Antibody variants against methionine--tRNA ligase

A surface that mixes long, charged side chains with hydrophobic ones and exposed backbone poses an awkward chemical problem: a binder must cover the greasy parts without stranding polar groups away from water. The site considered here, on methionine--tRNA ligase, presented such a mixture across its strands and loops.

The target sequence, possibly a single domain of the enzyme, was: MGTPLIDISYFEKLDIRVGKVLSAEKVTGSRKLLRLIVDIGNEERQLIAGVAEYYEPKDLIGKYVVVLANLKPKRIMGLESKGMILAADASGVPVLLTVDKEVPPGSRVK

The starting binder was an antibody Fv: VH: QVQLQESGPGLVKPSQTLSLTCSFSGFSMTGRFSMYGWIRQPSGKGLEWLAHIFGMDVEVYNPSLKSRLTISKDTSKNQVSLKITSVTAADTAVYFCAHDGDAGVAFAYWGQGTLVTVSS VL: DIQMTQSTSSLSASVGDRVTITCRASQSPSNSLNWYQQKPGKAVKLLIYYASELQSGVPSRFSGSGSGTDYTLTISSLQQEDFATYFCQQSYGSAYTFGQGTKLEIK

In silico complex, binder last:
């Protein structure tokens, strides 16, 4: 099963950035959600991530993550998420993407 | 294209459990933030949101009904289900399933609805 | 929970009229406010999301506006196919709520 091909112009519409996690906490009432504040270069952004079963908040602070920054905002359990943290899907287990060398927060992914 | 089809029992006796299934076609249930929900409408009345489930299996329930509701999904069958326990005549309604789609907001796609009557 | 009130349950209008339907929230949903159209025998249709964003495939005569606790759906020139019931709905809180609906009828 193959995904349809797309023009590069579809990729160019995506605002994908490297961000740095400034704070992380578990969402009250959920075993699965973390509330993150992420520096994406020009602002600090709230993101809701479904990784709490696999990542402790303390272990994410200071880490670099990959953020899709131009998604329409969503609200999850009454909390706004202005984007999405990207993860690999390892048989249903989300494994966060990062950079192999430090870059400034807000660095674009191309 | 994207289609949603509700399936339910039609008639349920008071105190029993109402079980509903929504079958999806035209897309795969793979997005972690995709949202699948149930809304009901009693005859001549407004819409009442019951619950939704995200692709990552986070469940959110209407707090006035939470103790009686269970939402679940089965990605292998492309289905979302709702159970309502201990039904009464107040649960008589048309039941809709819905999906947020590409809009990233409330519910862009709805089924046609299925009538469930609770009667002794 | 945020309660949504549509104070007008029924509204009569003629083809070509400009129609506004209002919705008031018990506390601000911060523009997480959506509008739906329901016709008998048809699937419910999303018209407007985030207070003012037009859903794909919805005619441009539909528009949404508002802020704070007061929101409106406007149909700039009413067409025959627009006679329906319209619901507002907030998606700000963990519990989603709908207004009770406004039925738009032919005069």
């Amino acid at each position: 099963m193959g995904t349809p091909l797309i023009d590069i112009s579809y990729f160019e519409k995506l605002d994908i950035r490297v961000g740095k996690v400034l704070s992380a906490e578990k969402v009250t009432g959920s075993r699965k959600l973390l509330r993150l504040i992420v520096d994406i270069g020009n602002e600090e952004r709230q993101l809701i991530a479904g990784v709490a079963e696999y990542y402790e908040p303390k272990d994410l602070i200071g880490k670099y993550v990959v953020v899709l920054a131009n998604l329409k905002p969503k609200r999850i359990m009454g909390l706004e998420s202005k984007g999405m943290i990207l993860a690999a899907d390892a048989s249903g287990v989300p494994v966060l993407l990062t950079v192999d060398k430090e870059v400034p927060p807000g660095s674009r992914v191309k | 294209q994207v289609q949603l089809q509700e399936s339910g029992p039609g008639l349920v006796k008071p105190s029993q459990t109402l079980s509903l299934t929504c079958s999806f076609s035209g897309f795969s249930m793979t997005g972690r933030f995709s949202m699948y929900g149930w809304i009901r409408q009693p005859s001549g009345k407004g819409l009442e949101w019951l619950a939704h489930i995200f692709g990552m299996d986070v469940e959110v329930y209407n707090p006035s009904l939470k103790s009686r509701l269970t939402i679940s999904k089965d990605t292998s069958k492309n289905q979302v289900s709702l159970k309502i326990t201990s039904v009464t005549a107040a649960d008589t309604a048309v039941y809709f399933c819905a999906h947020d789609g590409d809009a990233g907001v409330a519910f862009a796609y709805w089924g046609q609805g299925t009538l469930v009557t609770v009667s002794s | 929970d945020i309660q949504m009130t549509q104070s007008t349950s029924s509204l009569s209008a003629s083809v070509g009229d400009r129609v506004t339907i209002t919705c008031r929230a018990s506390q601000s949903p911060s523009n997480s406010l959506n509008w739906y159209q329901q016709k008998p025998g048809k699937a419910v249709k999303l018209l407007i999301y985030y207070a003012s964003e037009l859903q794909s495939g919805v005619p441009s005569r539909f528009s949404g506006s508002g802020s704070g606790t007061d929101y409106t759906l406007t149909i700039s020139s009413l067409q025959q196919e627009d006679f329906a019931t319209y619901f507002c709905q907030q998606s700000y809180g963990s519990a989603y709520t709908f207004g009770q609906g406004t039925k738009l009828e032919i005069k």

Every structure and binding outcome here was computed, and none came from measurement. The prefixes H: and L: mark the binder's heavy and light chains, and unprefixed residues belong to the target. Numbering is sequential along each chain and follows no antibody scheme.

At the start, H:Phe33 and H:Phe54 lay against Ile76, H:Asp100 formed a salt bridge with Lys74, and L:Tyr92 held Arg75. CDR-H2 also reached the loop bearing Lys32 and Leu33. Each mutation was made on, and compared with, the best design so far, called the working design.

The first design, H:p.Val60Met in CDR-H2, was disfavored by the calculation. Valine had only grazed Met77, and the methionine variant could not be placed reliably on the target, so its contacts offered no explanation. Valine stayed.

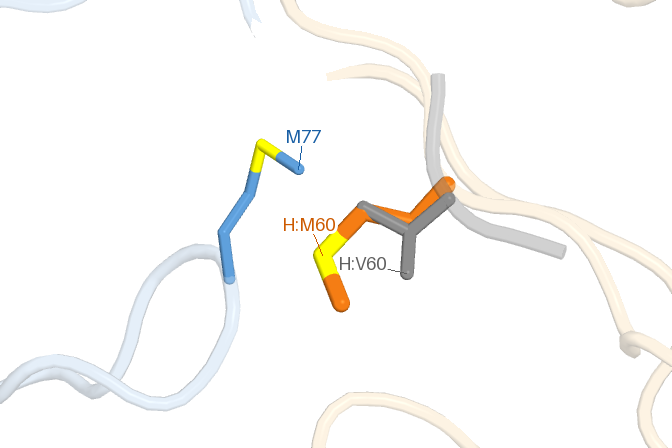
H:p.Val60Met is shown near Met77, with the old side chain gray, the new one orange and the target blue. Throughout, dashed lines are the polar contacts of just the one model drawn; the text follows the consensus of the predictions, so the two can differ.

With L:p.Ser32Trp in CDR-L1, the antibody was more likely to bind, by the model. Serine had scarcely reached Arg75, whereas tryptophan lay against Pro73, Lys74, Arg75 and Glu80. The broad ring probably covered surface that serine left open, and aromatic faces generally suit arginine. This became the working design.

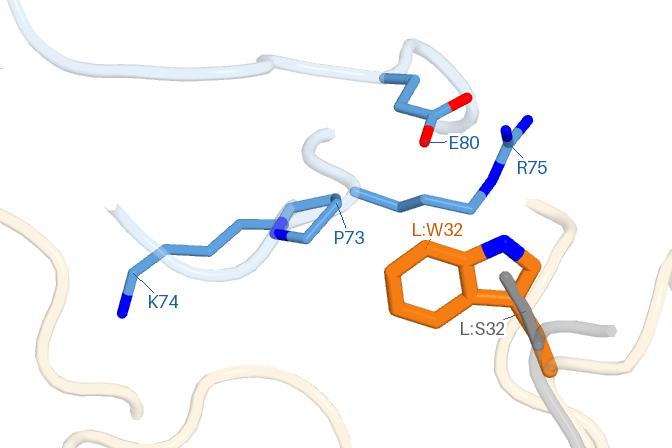
L:p.Ser32Trp is shown with Pro73, Lys74, Arg75 and Glu80.

The calculation was indifferent to H:p.Phe33Ile in CDR-H1. Phenylalanine had touched Lys74, Ile76 and Met84, while isoleucine kept only Lys74, with a backbone hydrogen bond to it. H:Met56 gained contact with Ile76, which may have offset the loss. Phenylalanine was retained.

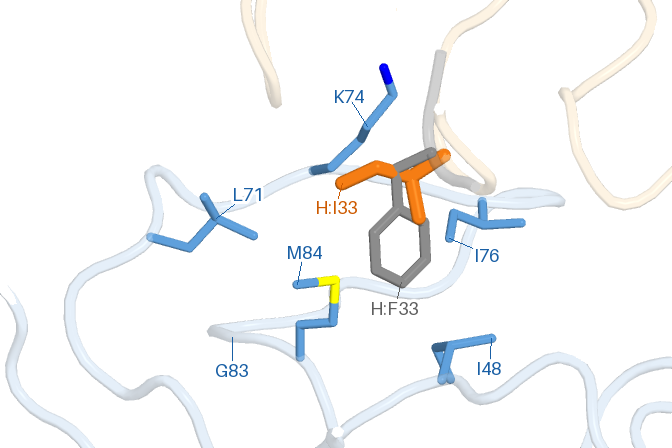
H:p.Phe33Ile is shown among Ile48, Leu71, Lys74, Ile76, Gly83 and Met84.

In CDR-L3, L:p.Gly93Met made binding far less likely, by the model, and was dropped. Glycine had just brushed Gly78, and the variant gave no dependable complex. The loop may have needed glycine's small size or its unusual backbone freedom.

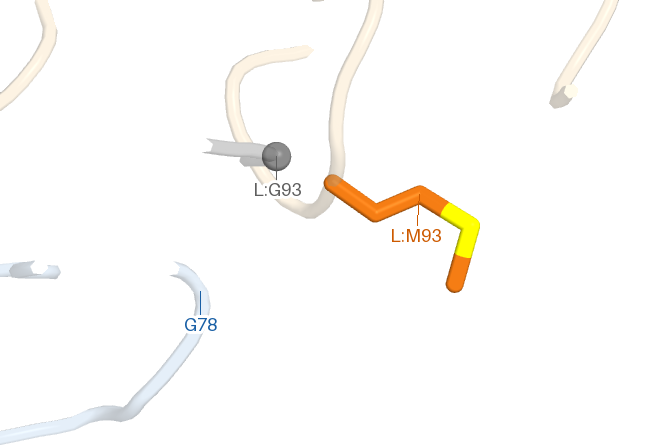
L:p.Gly93Met is shown beside Gly78.

H:p.Asp102Glu in CDR-H3 left predicted binding about the same. Neither acid made a lasting contact with the target, so the extra methylene apparently reached nothing useful. The working design kept aspartate.

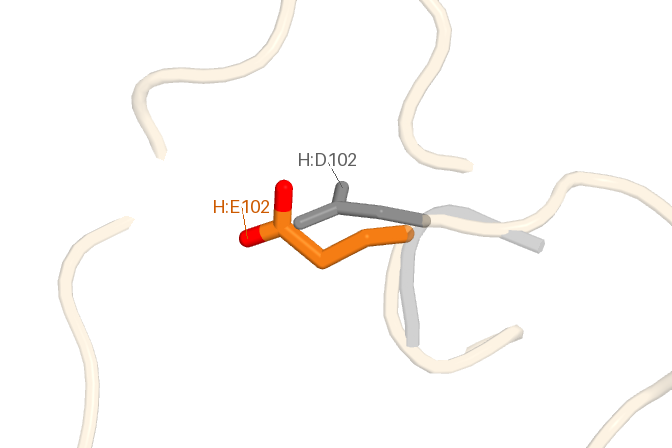
H:p.Asp102Glu is shown with no target residue near enough to draw.

Next came L:p.Tyr92Trp in CDR-L3, which the calculation disfavored. Both residues rested against Arg75 and made a backbone hydrogen bond to it, so the contacts did not explain the difference. Tyrosine remained.

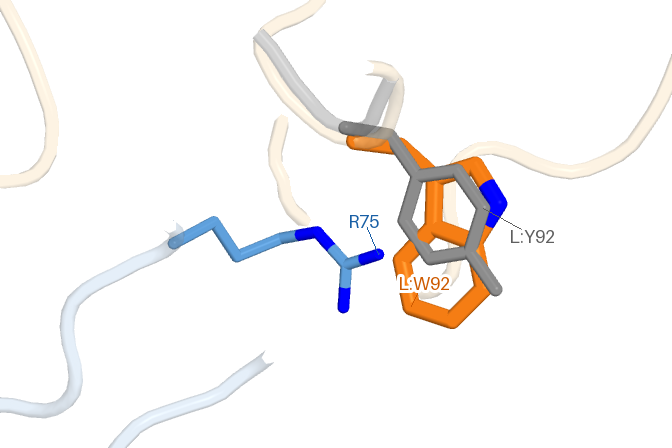
L:p.Tyr92Trp is shown with Arg75.

One position earlier, L:p.Ser91Pro was strongly disfavored and was set aside. Serine had made only glancing contact with Arg75, and the proline variant's placement was uncertain. Proline restricts the backbone and lacks an amide hydrogen, so it may have distorted the loop.

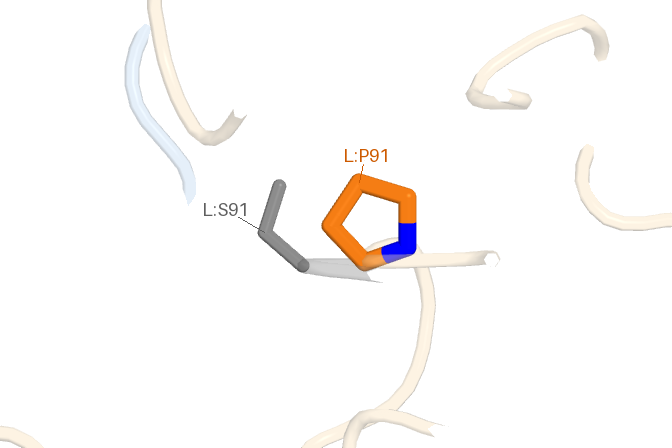
L:p.Ser91Pro is shown with no target residue within drawing range.

The design carrying H:p.Val58Tyr in CDR-H2 was far less likely to bind, by the model. Valine had nestled among Lys32, Leu33 and Met77, while tyrosine yielded no trustworthy arrangement. A space suited to a compact hydrophobic group plausibly could not take the ring, and valine stayed.

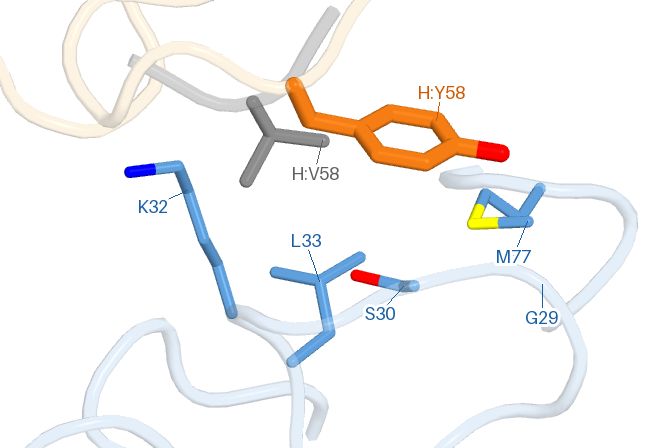
H:p.Val58Tyr is shown with Gly29, Ser30, Lys32, Leu33 and Met77.

Back in CDR-L1, the calculation heavily disfavored L:p.Trp32Lys. Tryptophan's spread over Pro73, Lys74, Arg75 and Glu80 gave way to an uncertain complex. Losing the ring and adding positive charge near Lys74 and Arg75 could both have hurt. The working design kept tryptophan.

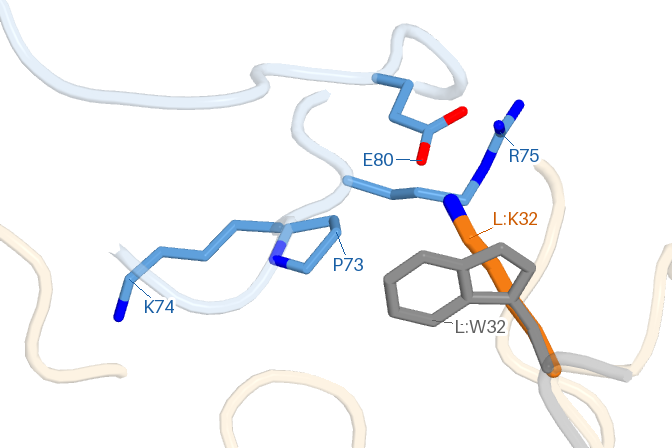
L:p.Trp32Lys is overlaid on the earlier design's pose, with Pro73, Lys74, Arg75 and Glu80.

L:p.Tyr92Ile sharply lowered the modelled likelihood of binding and was discarded. Tyrosine had lain along Arg75, but the isoleucine variant could not be positioned with confidence. Since tryptophan had cost less, a flat aromatic face seemed to matter here, with tyrosine the better fit.

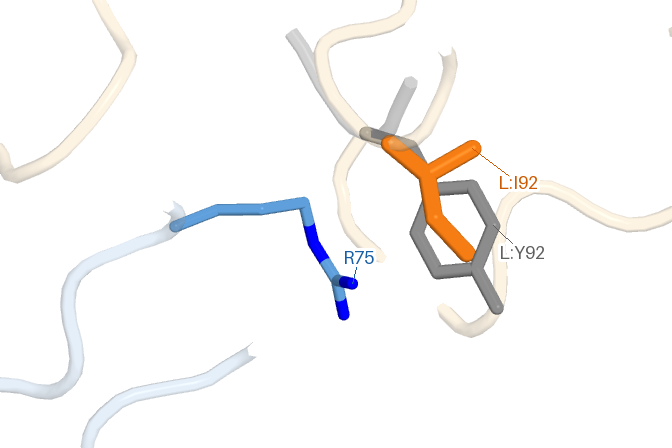
L:p.Tyr92Ile is shown beside Arg75.

With L:p.Ser91Arg, binding was much less likely, by the model. No reliable structure showed what replaced serine's light touch on Arg75. Charge repulsion was possible, but proline had also fared badly, suggesting that the loop needed a small residue with an ordinary backbone. Serine stayed.

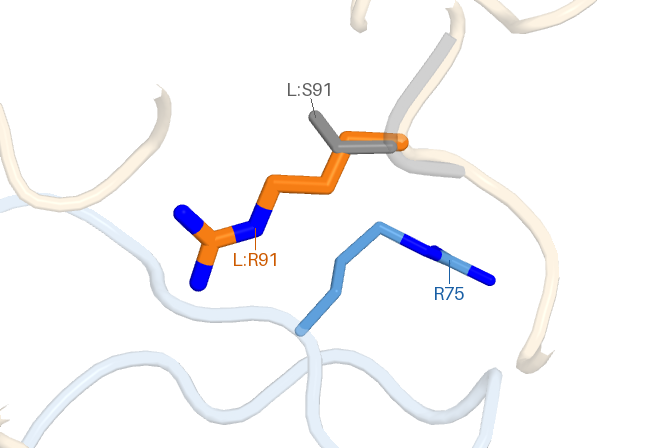
L:p.Ser91Arg is shown near Arg75.

The calculation strongly disfavored H:p.Met56Tyr in CDR-H2. Methionine had leaned on Leu33, and the variant's contacts could not be established. A flexible chain may have fitted where a rigid ring could not, and methionine was kept.

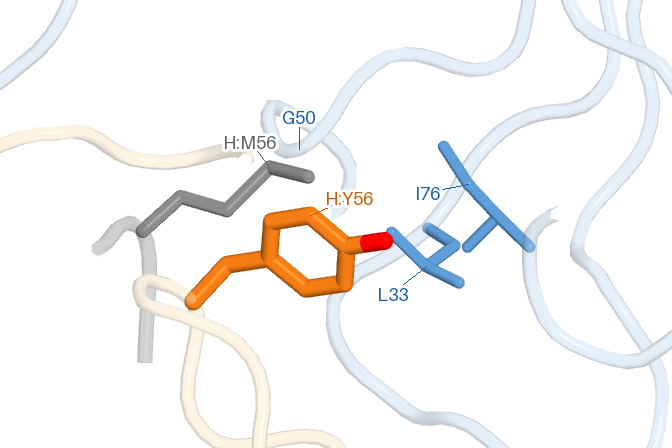
H:p.Met56Tyr is shown with Leu33, Gly50 and Ile76.

The neighboring mutation, H:p.Asp57Ile, made the antibody far less likely to bind, by the model, and was dropped. Aspartate had made a backbone hydrogen bond to Lys32, while isoleucine gave no credible complex. Such a bond need not depend on the side chain, so the cause may have been altered loop shape or the loss of negative charge near lysine.

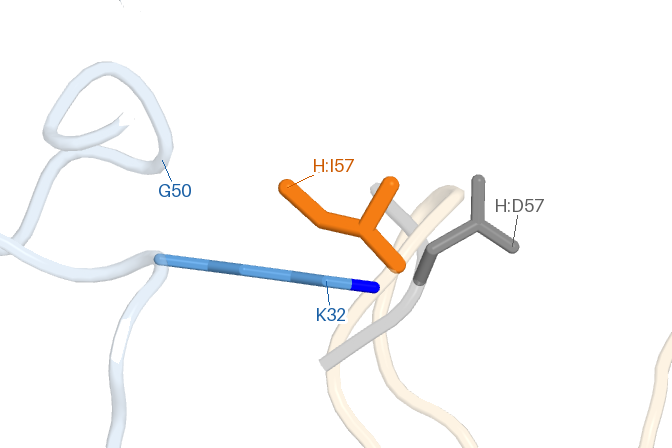
H:p.Asp57Ile is shown with Lys32 and Gly50.

L:p.Ser94Ala in CDR-L3 was neither favored nor disfavored. Both residues sat against Met77, suggesting that the hydroxyl contributed little. Serine remained in the working design.

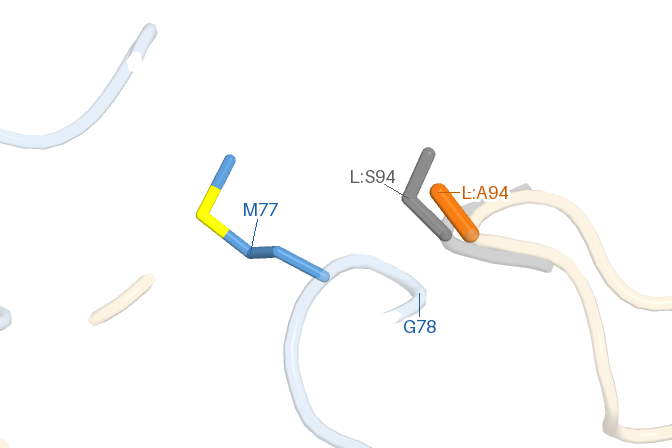
L:p.Ser94Ala is shown with Met77 and Gly78.

The calculation favored L:p.Trp32Tyr. Tyrosine gave up tryptophan's contacts with Pro73 and Lys74, stayed against Arg75 and Glu80, and added a hydrogen bond to Glu80. Taken with serine and lysine, this suggested that a ring mattered here and that a well-placed hydroxyl was worth more than extra area. The mutation entered the working design.

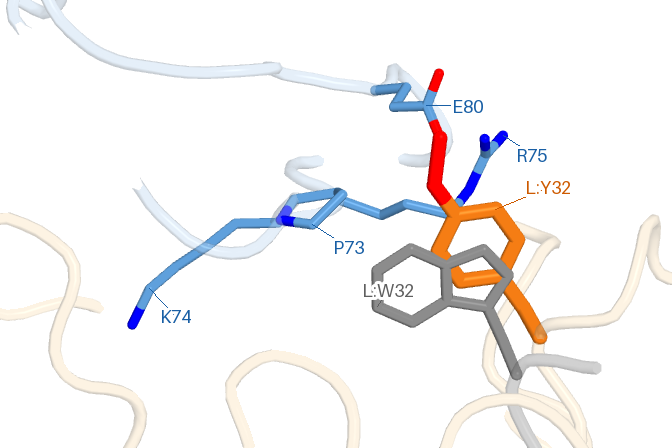
L:p.Trp32Tyr is shown with Pro73, Lys74, Arg75 and Glu80.

After H:p.Val105Asn in CDR-H3, the antibody was far more likely to bind, by the model. Valine had rested on Lys74, whereas asparagine lay against Arg75 and hydrogen-bonded to its backbone. Elsewhere, H:Gly104 gained a backbone hydrogen bond to Lys74, H:Phe33 reached Ser81 and H:Met56 reached Ile76, although L:Tyr49 lost its hydrogen bond to Lys72. Pairing an amide with exposed backbone, which valine's side chain cannot do, probably helped seat the heavy chain. This mutation was carried forward.

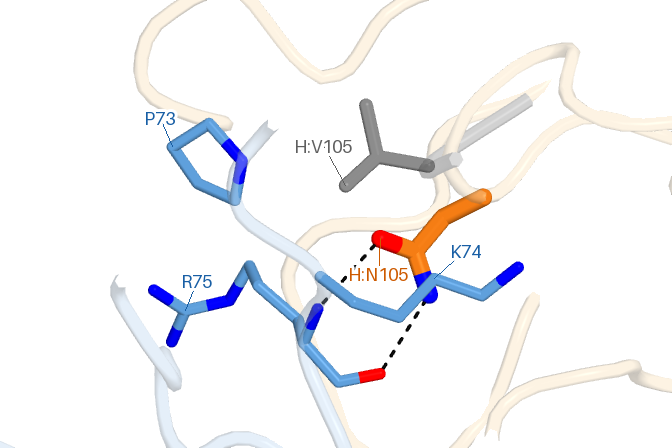
H:p.Val105Asn is shown with Pro73, Lys74 and Arg75.

In CDR-H1, H:p.Arg32Leu was disfavored by the calculation. Arginine's hydrogen bond to the Gly50 backbone was exchanged for hydrophobic contact with Met84, and H:Met56 lost touch with Ile76. The new contact apparently did not repay those losses, so arginine stayed.

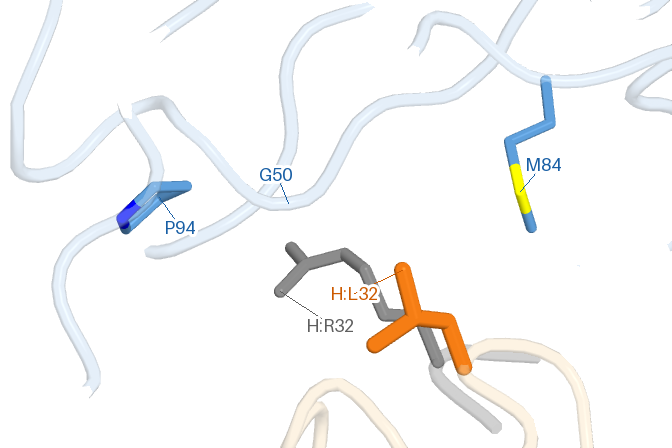
H:p.Arg32Leu is shown with Gly50, Met84 and Pro94.

L:p.Ser94Arg left the antibody about as likely to bind, by the model. Arginine preserved serine's contact with Met77 and added hydrogen bonds to the backbones of Thr28 and Met77. The cost of ordering and partly desolvating a long, charged side chain may have cancelled their benefit. The mutation was not kept.

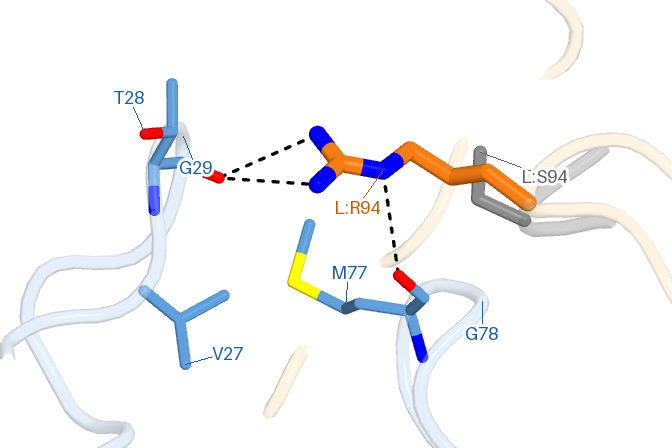
L:p.Ser94Arg is shown with Val27, Thr28, Gly29, Met77 and Gly78.

The best design overall differed from the start by L:p.Ser32Tyr and H:p.Val105Asn. It was far more likely to bind than the starting antibody, by the model, and its interface was predicted with confidence.

Its sequence was: VH: QVQLQESGPGLVKPSQTLSLTCSFSGFSMTGRFSMYGWIRQPSGKGLEWLAHIFGMDVEVYNPSLKSRLTISKDTSKNQVSLKITSVTAADTAVYFCAHDGDAGNAFAYWGQGTLVTVSS VL: DIQMTQSTSSLSASVGDRVTITCRASQSPSNYLNWYQQKPGKAVKLLIYYASELQSGVPSRFSGSGSGTDYTLTISSLQQEDFATYFCQQSYGSAYTFGQGTKLEIK

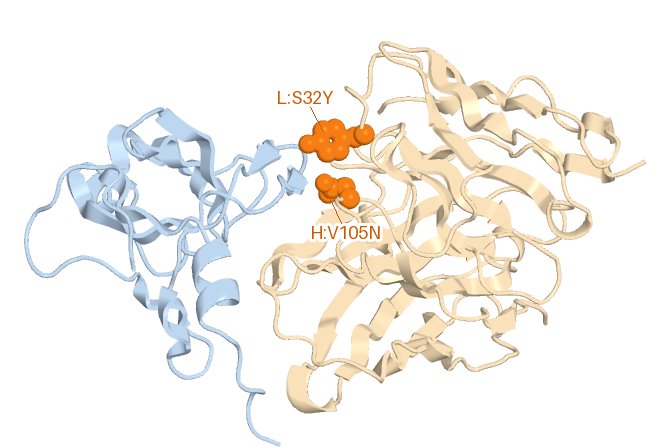
The whole final complex is shown with the target pale blue, the binder pale orange and the side chains that differ from the start as orange spheres.

Taken together, the predictions favored a binder that engaged both the backbone and the side chains of the strand from Lys74 to Ile76. Around Arg75, they preferred asparagine at H:105 for its backbone partner, tyrosine at L:92, and tyrosine at L:32, which also bonded to Glu80. Lys74 was held by the acid H:Asp100 and by backbone hydrogen bonds involving H:Phe33 and H:Gly104. Hydrophobic cover came from H:Phe33, where isoleucine was tolerated, along with H:Phe54, the flexible H:Met56 and the compact H:Val58. H:Arg32 and H:Asp57 supplied further hydrogen bonds. The roles of H:Phe54, H:Asp100 and H:Gly104 rested on contacts alone, since none was mutated.

The calculation argued against rings at H:56 and H:58, methionine at H:60, lysine at L:32, branched hydrophobic residues at H:32, H:57 and L:92, and the tested replacements of the small L:Ser91 and L:Gly93. H:102 and L:94 accepted changes without benefit. Added bulk or extra hydrogen bonds did not help by themselves: the predicted gains came from an aromatic ring against Arg75 and from polar groups matched to partners on and beside its strand.